The target is a DUF3515 domain-containing protein from Nocardioides, possibly a single domain of it.

Target sequence: MGPALVGCGGGDGGDGGGPVEVEAPDLAGADAAACASLLDDLPATLAGQEAREVSPGSAPAAAWGDPALVLTCGVAEPAGLDEFASCQVVDGVDWFVPPEQLDDPGGDVLMTTIGTRPRVSLLVPADLRGPTSSTALVELADPVKDDLEKVDRCG

Starting nanobody, numbered sequentially like the target: QVQLQESGGGLVQAGGSLRLSCAASGSTSSIKFMGWYRQAPGKEREFVAAISRVGSTFYADSVKGRFTISRDNAKNTVYLQMNSLKPEDTAVYYCAVWLYDGPVFPYWGQGTQVTVSS

Predicted structure:
Amino acid sequence: MGPALVGCGGGDGGDGGGPVEVEAPDLAGADAAACASLLDDLPATLAGQEAREVSPGSAPAAAWGDPALVLTCGVAEPAGLDEFASCQVVDGVDWFVPPEQLDDPGGDVLMTTIGTRPRVSLLVPADLRGPTSSTALVELADPVKDDLEKVDRCG
Amino acid sequence: QVQLQESGGGLVQAGGSLRLSCAASGSTSSIKFMGWYRQAPGKEREFVAAISRVGSTFYADSVKGRFTISRDNAKNTVYLQMNSLKPEDTAVYYCAVWLYDGPVFPYWGQGTQVTVSS
């Protein structure tokens, strides 16, 4: 455990460097409406991590914790996704993770839904890989299934 | 590939205790985390507890002080000692195991039923 645990009670009140900067996807029509619905259904805490502001505030994104878990709605199909790509199913939601990120245990992971419209990504910081990120995926399953259209399955 | 075998579930009266076990076999040389989730009927699966290879523990708030997680690295087995059980603890308990080279997604067990009667 690193020195960062010394700040567990941190009198700073969670000011971990300001809002999380995200790249806002270009959304319109039904996709914009679906993302808005998803964002309205997201939990205030994710895997025990407290919500944070994102920048720009209009982005279809949400963030939790420091370092942050970051969900972005309306993302493009990830590079490397093909018909035989490695995928993981968590409570009925199919996720793609680039194999090179899985093979690097010290790096961040960008997970992307397979077969949802709009497509959603979850950025998992290296420090939160494991039970925290798995719990986040479990907690996100119902909102994703409820608010997004399932158009394909991984497989 | 990892296979998981849970045991120790059953029926117990409120206030009682149970001890769950989950043994991992197969490609187990790089197990990093072991833990437990649970799912009550009609509810989302929820995190219960996890333990790292070096013994760091994580607990859901609802079980802190009542449940204790431990592991035996030589046997690739995780244990959950559940004390002061409440009817709200009734659920199927799933073992979860994360490997070192892919700790985002665990392998899941088939689950063991715990029923706490009032």
């Amino acid at each position: 455990m690193g020195p960062a645990l010394v700040g567990c009670g941190g009198g700073d009140g969670g000011d971990g460097g300001g809002p999380v900067e995200v790249e806002a996807p270009d959304l319109a029509g039904a996709d914009a409406a679906a993302c808005a619905s998803l964002l309205d259904d997201l939990p205030a805490t994710l895997a025990g991590q407290e919500a944070r502001e994102v920048s720009p505030g209009s982005a279809p994104a949400a963030a939790w914790g420091d370092p942050a878990l970051v969900l972005t709605c309306g993302v493009a199909e990830p590079a490397g996704l093909d018909e035989f790509a490695s995928c993981q199913v968590v409570d009925g939601v199919d996720w793609f993770v680039p194999p090179e990120q899985l093979d690097d245990p010290g790096g961040d992971v960008l997970m992307t839904t397979i077969g949802t419209r709009p497509r959603v990504s979850l950025l998992v910081p290296a420090d939160l890989r494991g039970p925290t990120s798995s719990t986040a995926l479990v907690e996100l399953a119902d909102p994703v299934k409820d608010d997004l259209e399932k158009v394909d399955r991984c497989g | 590939q990892v296979q998981l075998q849970e045991s120790g579930g059953g029926l117990v009266q409120a206030g009682g205790s149970l001890r769950l076990s989950c043994a991992a076999s197969g490609s187990t040389s790089s197990i990093k985390f072991m833990g437990w989730y649970r799912q009550a009927p009609g509810k989302e699966r929820e995190f219960v507890a996890a333990i790292s290879r070096v013994g760091s523990t994580f607990y859901a708030d609802s079980v802190k002080g009542r449940f204790t997680i431990s592991r035996d690295n030589a046997k690739n087995t995780v244990y959950l000692q559940m004390n002061s059980l409440k009817p709200e603890d009734t659920a199927v308990y799933y073992c979860a195991v994360w490997l070192y080279d892919g700790p985002v997604f665990p392998y899941w067990g088939q689950g063991t039923q715990v029923t706490v009667s009032s």

All structures and binding effects described here are predicted by computation, and none has been measured.

The first variant carries A50Y, in CDR2, and the modelled interface improves. The binder's alanine already rests against target P131, and the tyrosine keeps that same partner. An aromatic face can cover much more of a proline ring than a methyl group can, which probably explains the gain. This variant becomes the current lead.

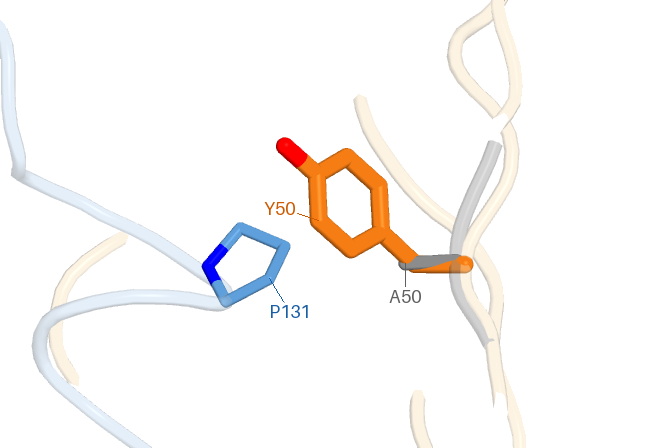
A50Y beside target P131, with the old side chain in gray, the new one in orange and target residues in blue. Throughout, dashed lines are the polar contacts of just the one model drawn; the text follows the consensus of the predictions, so the two can differ.

With G102L/V104Y, both in CDR3, predicted affinity falls sharply. In the current lead, binder G102 only grazes target L102, while V104 lies against target V109, M111 and R129 and hydrogen-bonds through its backbone to S134. The variant has no reliable pose. Added bulk may crowd the loop, but either edit could be responsible.

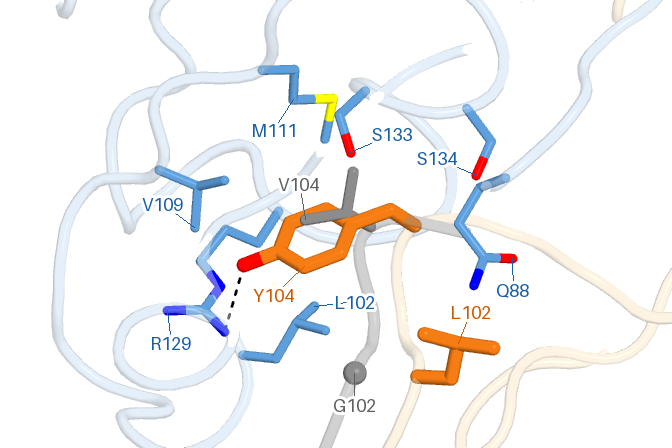
G102L/V104Y with target Q88, L102, V109, M111, R129, S133 and S134.

Next comes F105S, also in CDR3, and the predicted effect is negative. The phenylalanine nestles among target Q88, V90, W95, V97, M111 and L137, a largely hydrophobic patch formed mostly by strands. A small polar serine presumably leaves that surface uncovered, and the complex is no longer placed with confidence.

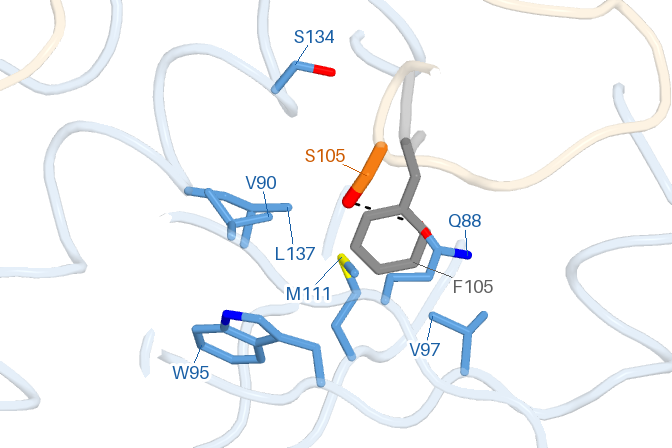
F105S with target Q88, V90, W95, V97, M111, S134 and L137.

In CDR1, F33I makes the modelled interface deteriorate badly. Binder F33, like Y50, leans on target P131, whereas the isoleucine variant finds no convincing pose. Since isoleucine is also hydrophobic, the likely loss is the flat ring against the proline.

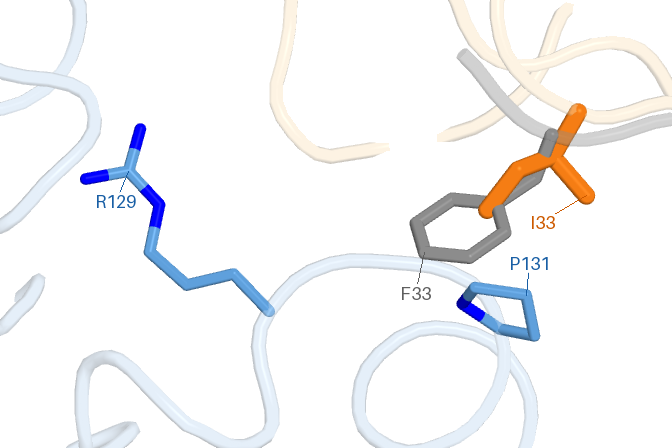
F33I near target R129 and P131.

Pairing F33L/F105A has a strongly negative predicted effect. One edit takes a ring off target P131, and the other takes a ring off the patch around target W95 and M111. The pose becomes uncertain. This agrees with the single edits at both positions, although their shares cannot be separated here.

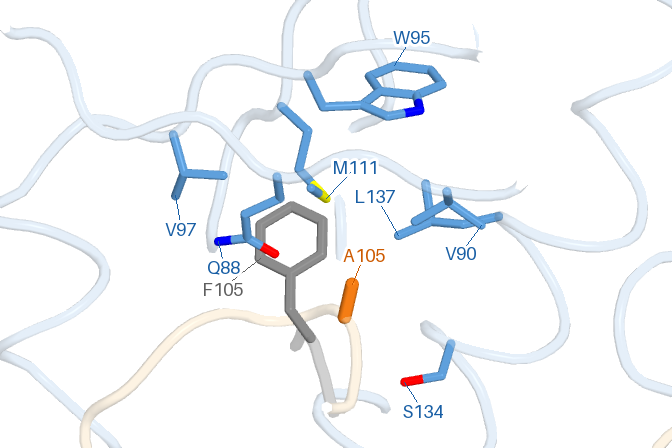
F105A with target Q88, V90, W95, V97, M111, S134 and L137.

For V104R on its own, predicted affinity drops steeply. The valine's contacts with target V109, M111 and R129 give way to an unresolved binding mode. Arginine is probably too long for this partly hydrophobic site, and it would bring a positive charge close to that of R129.

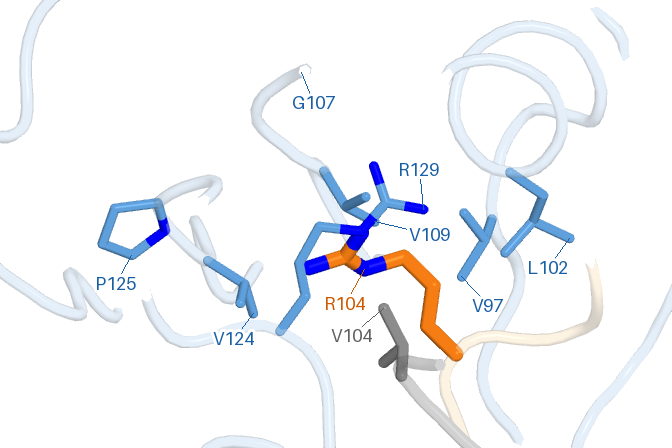
V104R laid onto the earlier design's pose, with target V97, L102, G107, V109, V124, P125 and R129.

The modelled interface also deteriorates greatly with Y50M/G102W. Methionine replaces the ring on target P131 with a flexible chain, and tryptophan puts a very large side chain where glycine only brushed target L102. Either could be costly, and without a dependable pose I cannot tell which matters more.

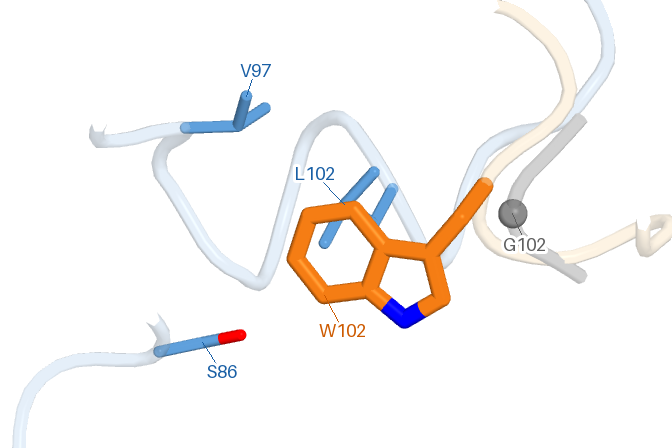
G102W laid onto the earlier design's pose, with target S86, V97 and L102.

D101I, in CDR3, leaves predicted affinity essentially unchanged. The aspartate skims target L102, and the isoleucine skims target P105 instead. Neither engages the target much, which may be why exchanging a charge for a hydrocarbon matters so little. The edit is not kept.

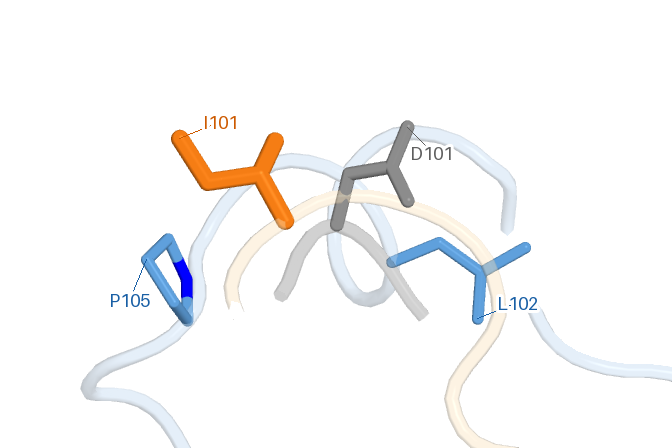
D101I near target L102 and P105.

With V104H, predicted affinity falls. The valine's packing and its backbone hydrogen bond to target S134 cannot be confirmed for histidine, as the pose is unreliable. The setback is smaller than with arginine, but a polar ring still seems a poor substitute for a compact hydrophobic group beside target V109 and M111.

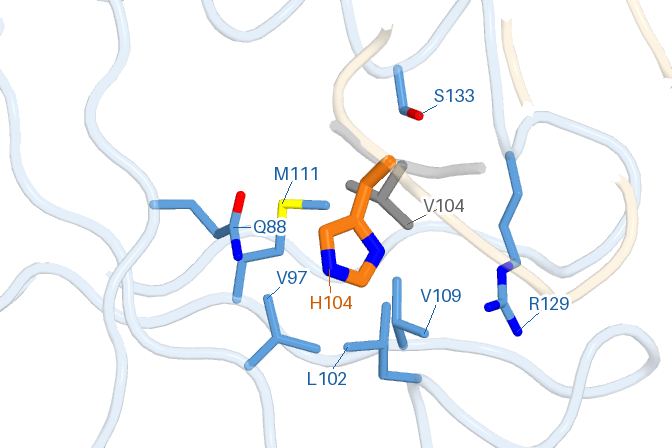
V104H with target Q88, V97, L102, V109, M111, R129 and S133.

Back in CDR2, the predicted effect of Y50Q is heavily negative. Tyrosine lies on target P131, while the glutamine variant has no settled pose. Loss of the ring is unlikely to be the whole story, because the starting alanine also packs here. A flexible, polar side chain may be a liability in itself against the proline.

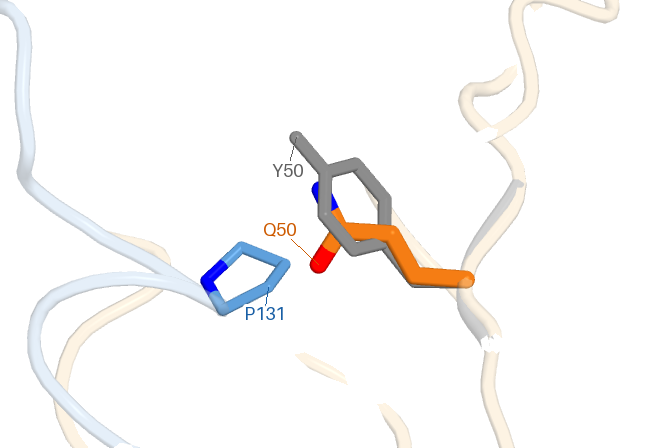
Y50Q laid onto the earlier design's pose, beside target P131.

V104P/P106K, a pair of CDR3 edits, makes predicted affinity fall a long way. Binder V104 both packs against the target and hydrogen-bonds through its backbone to S134, a residue that binder P106 only just reaches. Moving the proline could reshape the loop, and it removes the backbone NH at 104. No trustworthy pose remains to show which edit does the damage.

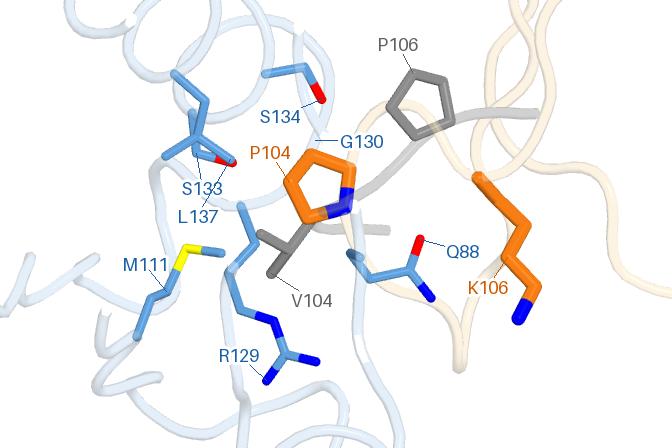
V104P/P106K laid onto the earlier design's pose, with target Q88, M111, R129, G130, S133, S134 and L137.

The single edit P106T has a roughly neutral predicted effect. The faint contact with target S134 disappears, and threonine finds no steady partner. Elsewhere in the loop, binder P103 gains packing on target L102 and V109 and a backbone hydrogen bond to S133, while V104 loses target V109 and F105 loses V97 and M111. These shifts appear to cancel, and the current lead still carries A50Y alone.

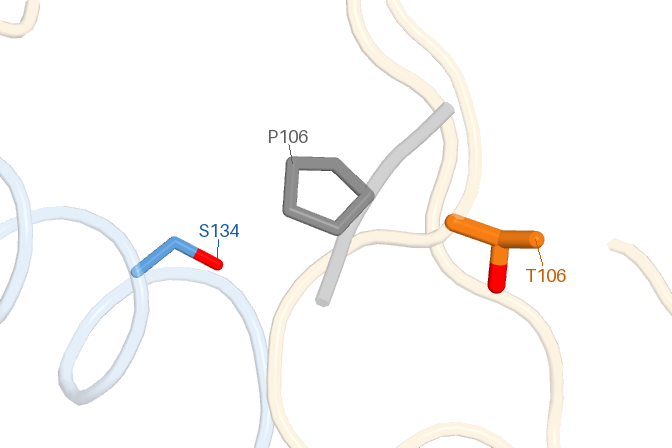
P106T near target S134.

F105Y adds just a hydroxyl, and the modelled interface deteriorates. Where phenylalanine packs broadly across the hydrophobic patch, tyrosine makes only glancing contact with target Q88 and S134. The site seems to have no room or partner for a polar tip, so an aromatic ring is not sufficient here.

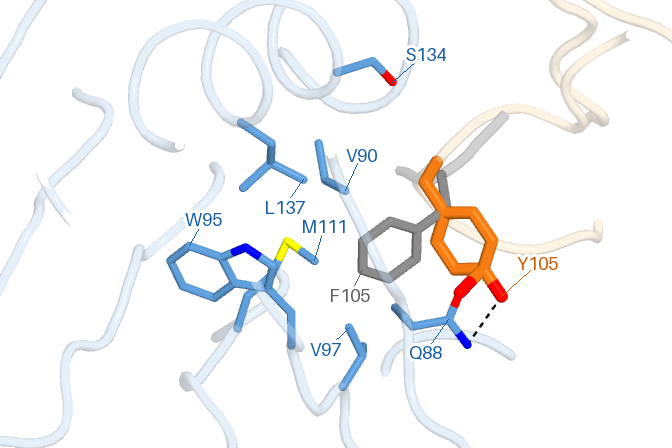
F105Y with target Q88, V90, W95, V97, M111, S134 and L137.

With Y50K, predicted affinity falls drastically. The packing on target P131 is replaced by an uncertain pose, and a proline offers nothing to compensate a lysine's charge. Together with the glutamine result, this suggests that long polar side chains suit position 50 poorly.

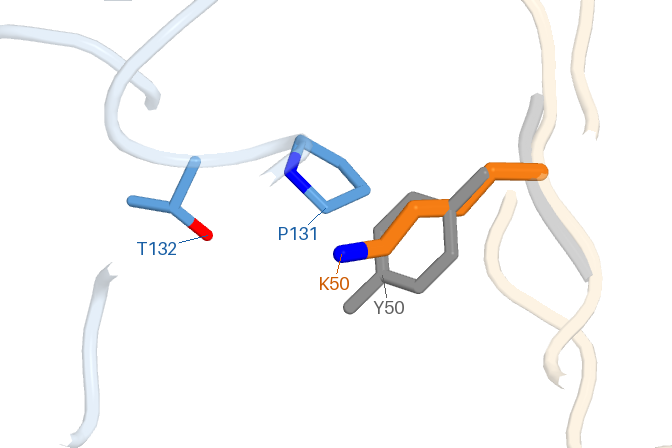
Y50K laid onto the earlier design's pose, with target P131 and T132.

P103D, in CDR3, improves the modelled interface greatly. The proline packs against target R129 and shares a backbone-to-backbone hydrogen bond with G130. Aspartate preserves both and adds a salt bridge to R129, the most likely source of the gain. Meanwhile binder V104 trades target V109 for L102, and framework R45 comes to rest on target V138. The current lead is now A50Y/P103D.

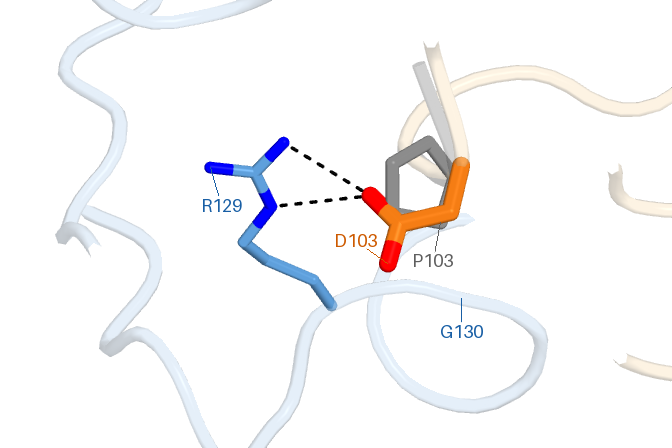
P103D with target R129 and G130.

On that background, F33Y/G102N has a positive predicted effect. Tyrosine keeps a ring on target P131, and asparagine packs on target L102, where glycine had no steady contact. Binder V104 picks up target R129 and F105 reaches target L102, although binder W98 gives up its hydrogen bond to the backbone of target G130. Neither edit is tested alone, so the credit belongs to the pair, and both join the current lead.

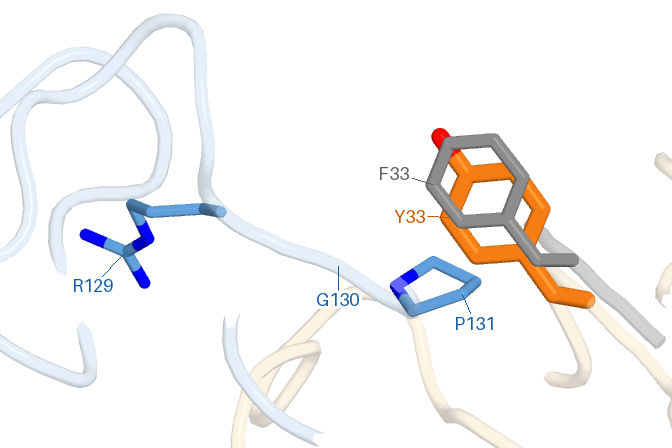
F33Y with target R129, G130 and P131.

Predicted affinity falls with Y33N. Asparagine still packs on target P131, but binder F105 loses its contact with target L102. A small amide probably covers the proline less well than a ring does, in keeping with the earlier aliphatic edits at this position. Tyrosine stays.

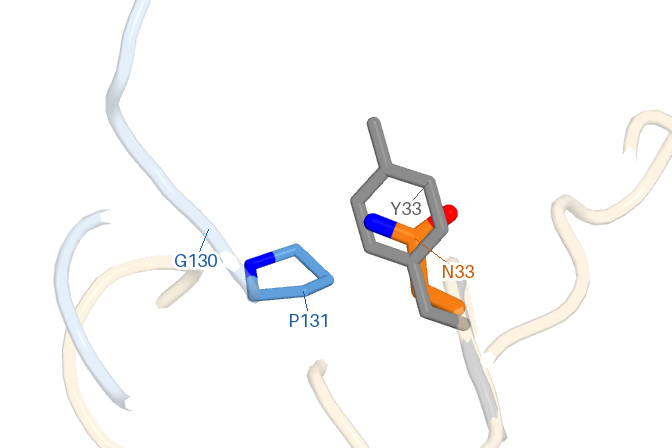
Y33N with target G130 and P131.

With D103T, the modelled interface deteriorates. Threonine retains the backbone hydrogen bond to target G130 but loses both the salt bridge and the packing with R129, and binder F105 slips away from target W95 and M111. This supports the idea that the carboxylate gives position 103 its value, and aspartate stays.

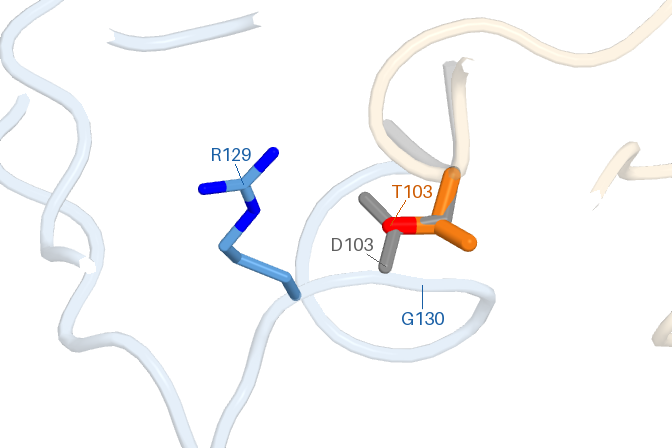
D103T with target R129 and G130.

The best design overall is therefore F33Y/A50Y/G102N/P103D. Its modelled interface is confident and greatly improved over the start.

Final sequence: QVQLQESGGGLVQAGGSLRLSCAASGSTSSIKYMGWYRQAPGKEREFVAYISRVGSTFYADSVKGRFTISRDNAKNTVYLQMNSLKPEDTAVYYCAVWLYDNDVFPYWGQGTQVTVSS

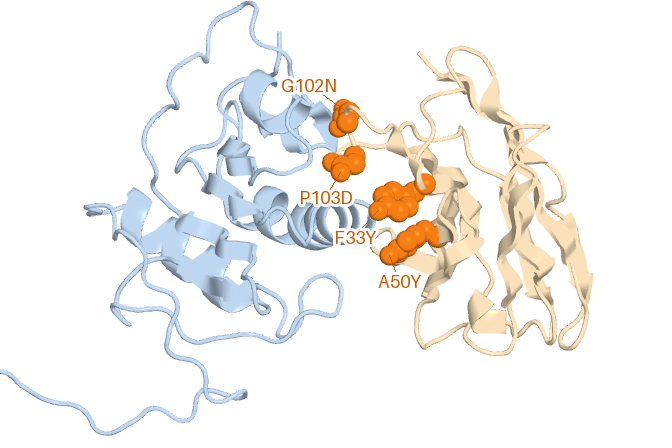
The final complex, with the target in pale blue, the binder in pale orange and the side chains that differ from the start as orange spheres.

For this target, the predictions favor aromatic rings at binder positions 33 and 50, against target P131, which binder W98 also contacts while hydrogen-bonding to target S134. In CDR3 they favor aspartate at 103 to pair with target R129, a compact valine at 104, and phenylalanine at 105 for the hydrophobic patch around target V90, W95, V97, M111 and L137. Asparagine fits at 102, at least alongside Y33, while 101 and 106 each tolerate the one edit tried there alone.

The framework contributes too, though it is never edited. Binder Y37 and F47 meet target T135, R45 and W108 pack on target V138, and R45 forms a salt bridge with target D91. Binder E44 sits near the like charge of target D142, a possible weakness that remains untested.

The predictions argue against giving up the ring at 33, placing long polar side chains at 50, neutralizing 103, enlarging 104, and either shrinking 105 or adding a hydroxyl to it. Large hydrophobic residues at 102 are also suspect, though they appear only in combination with other edits.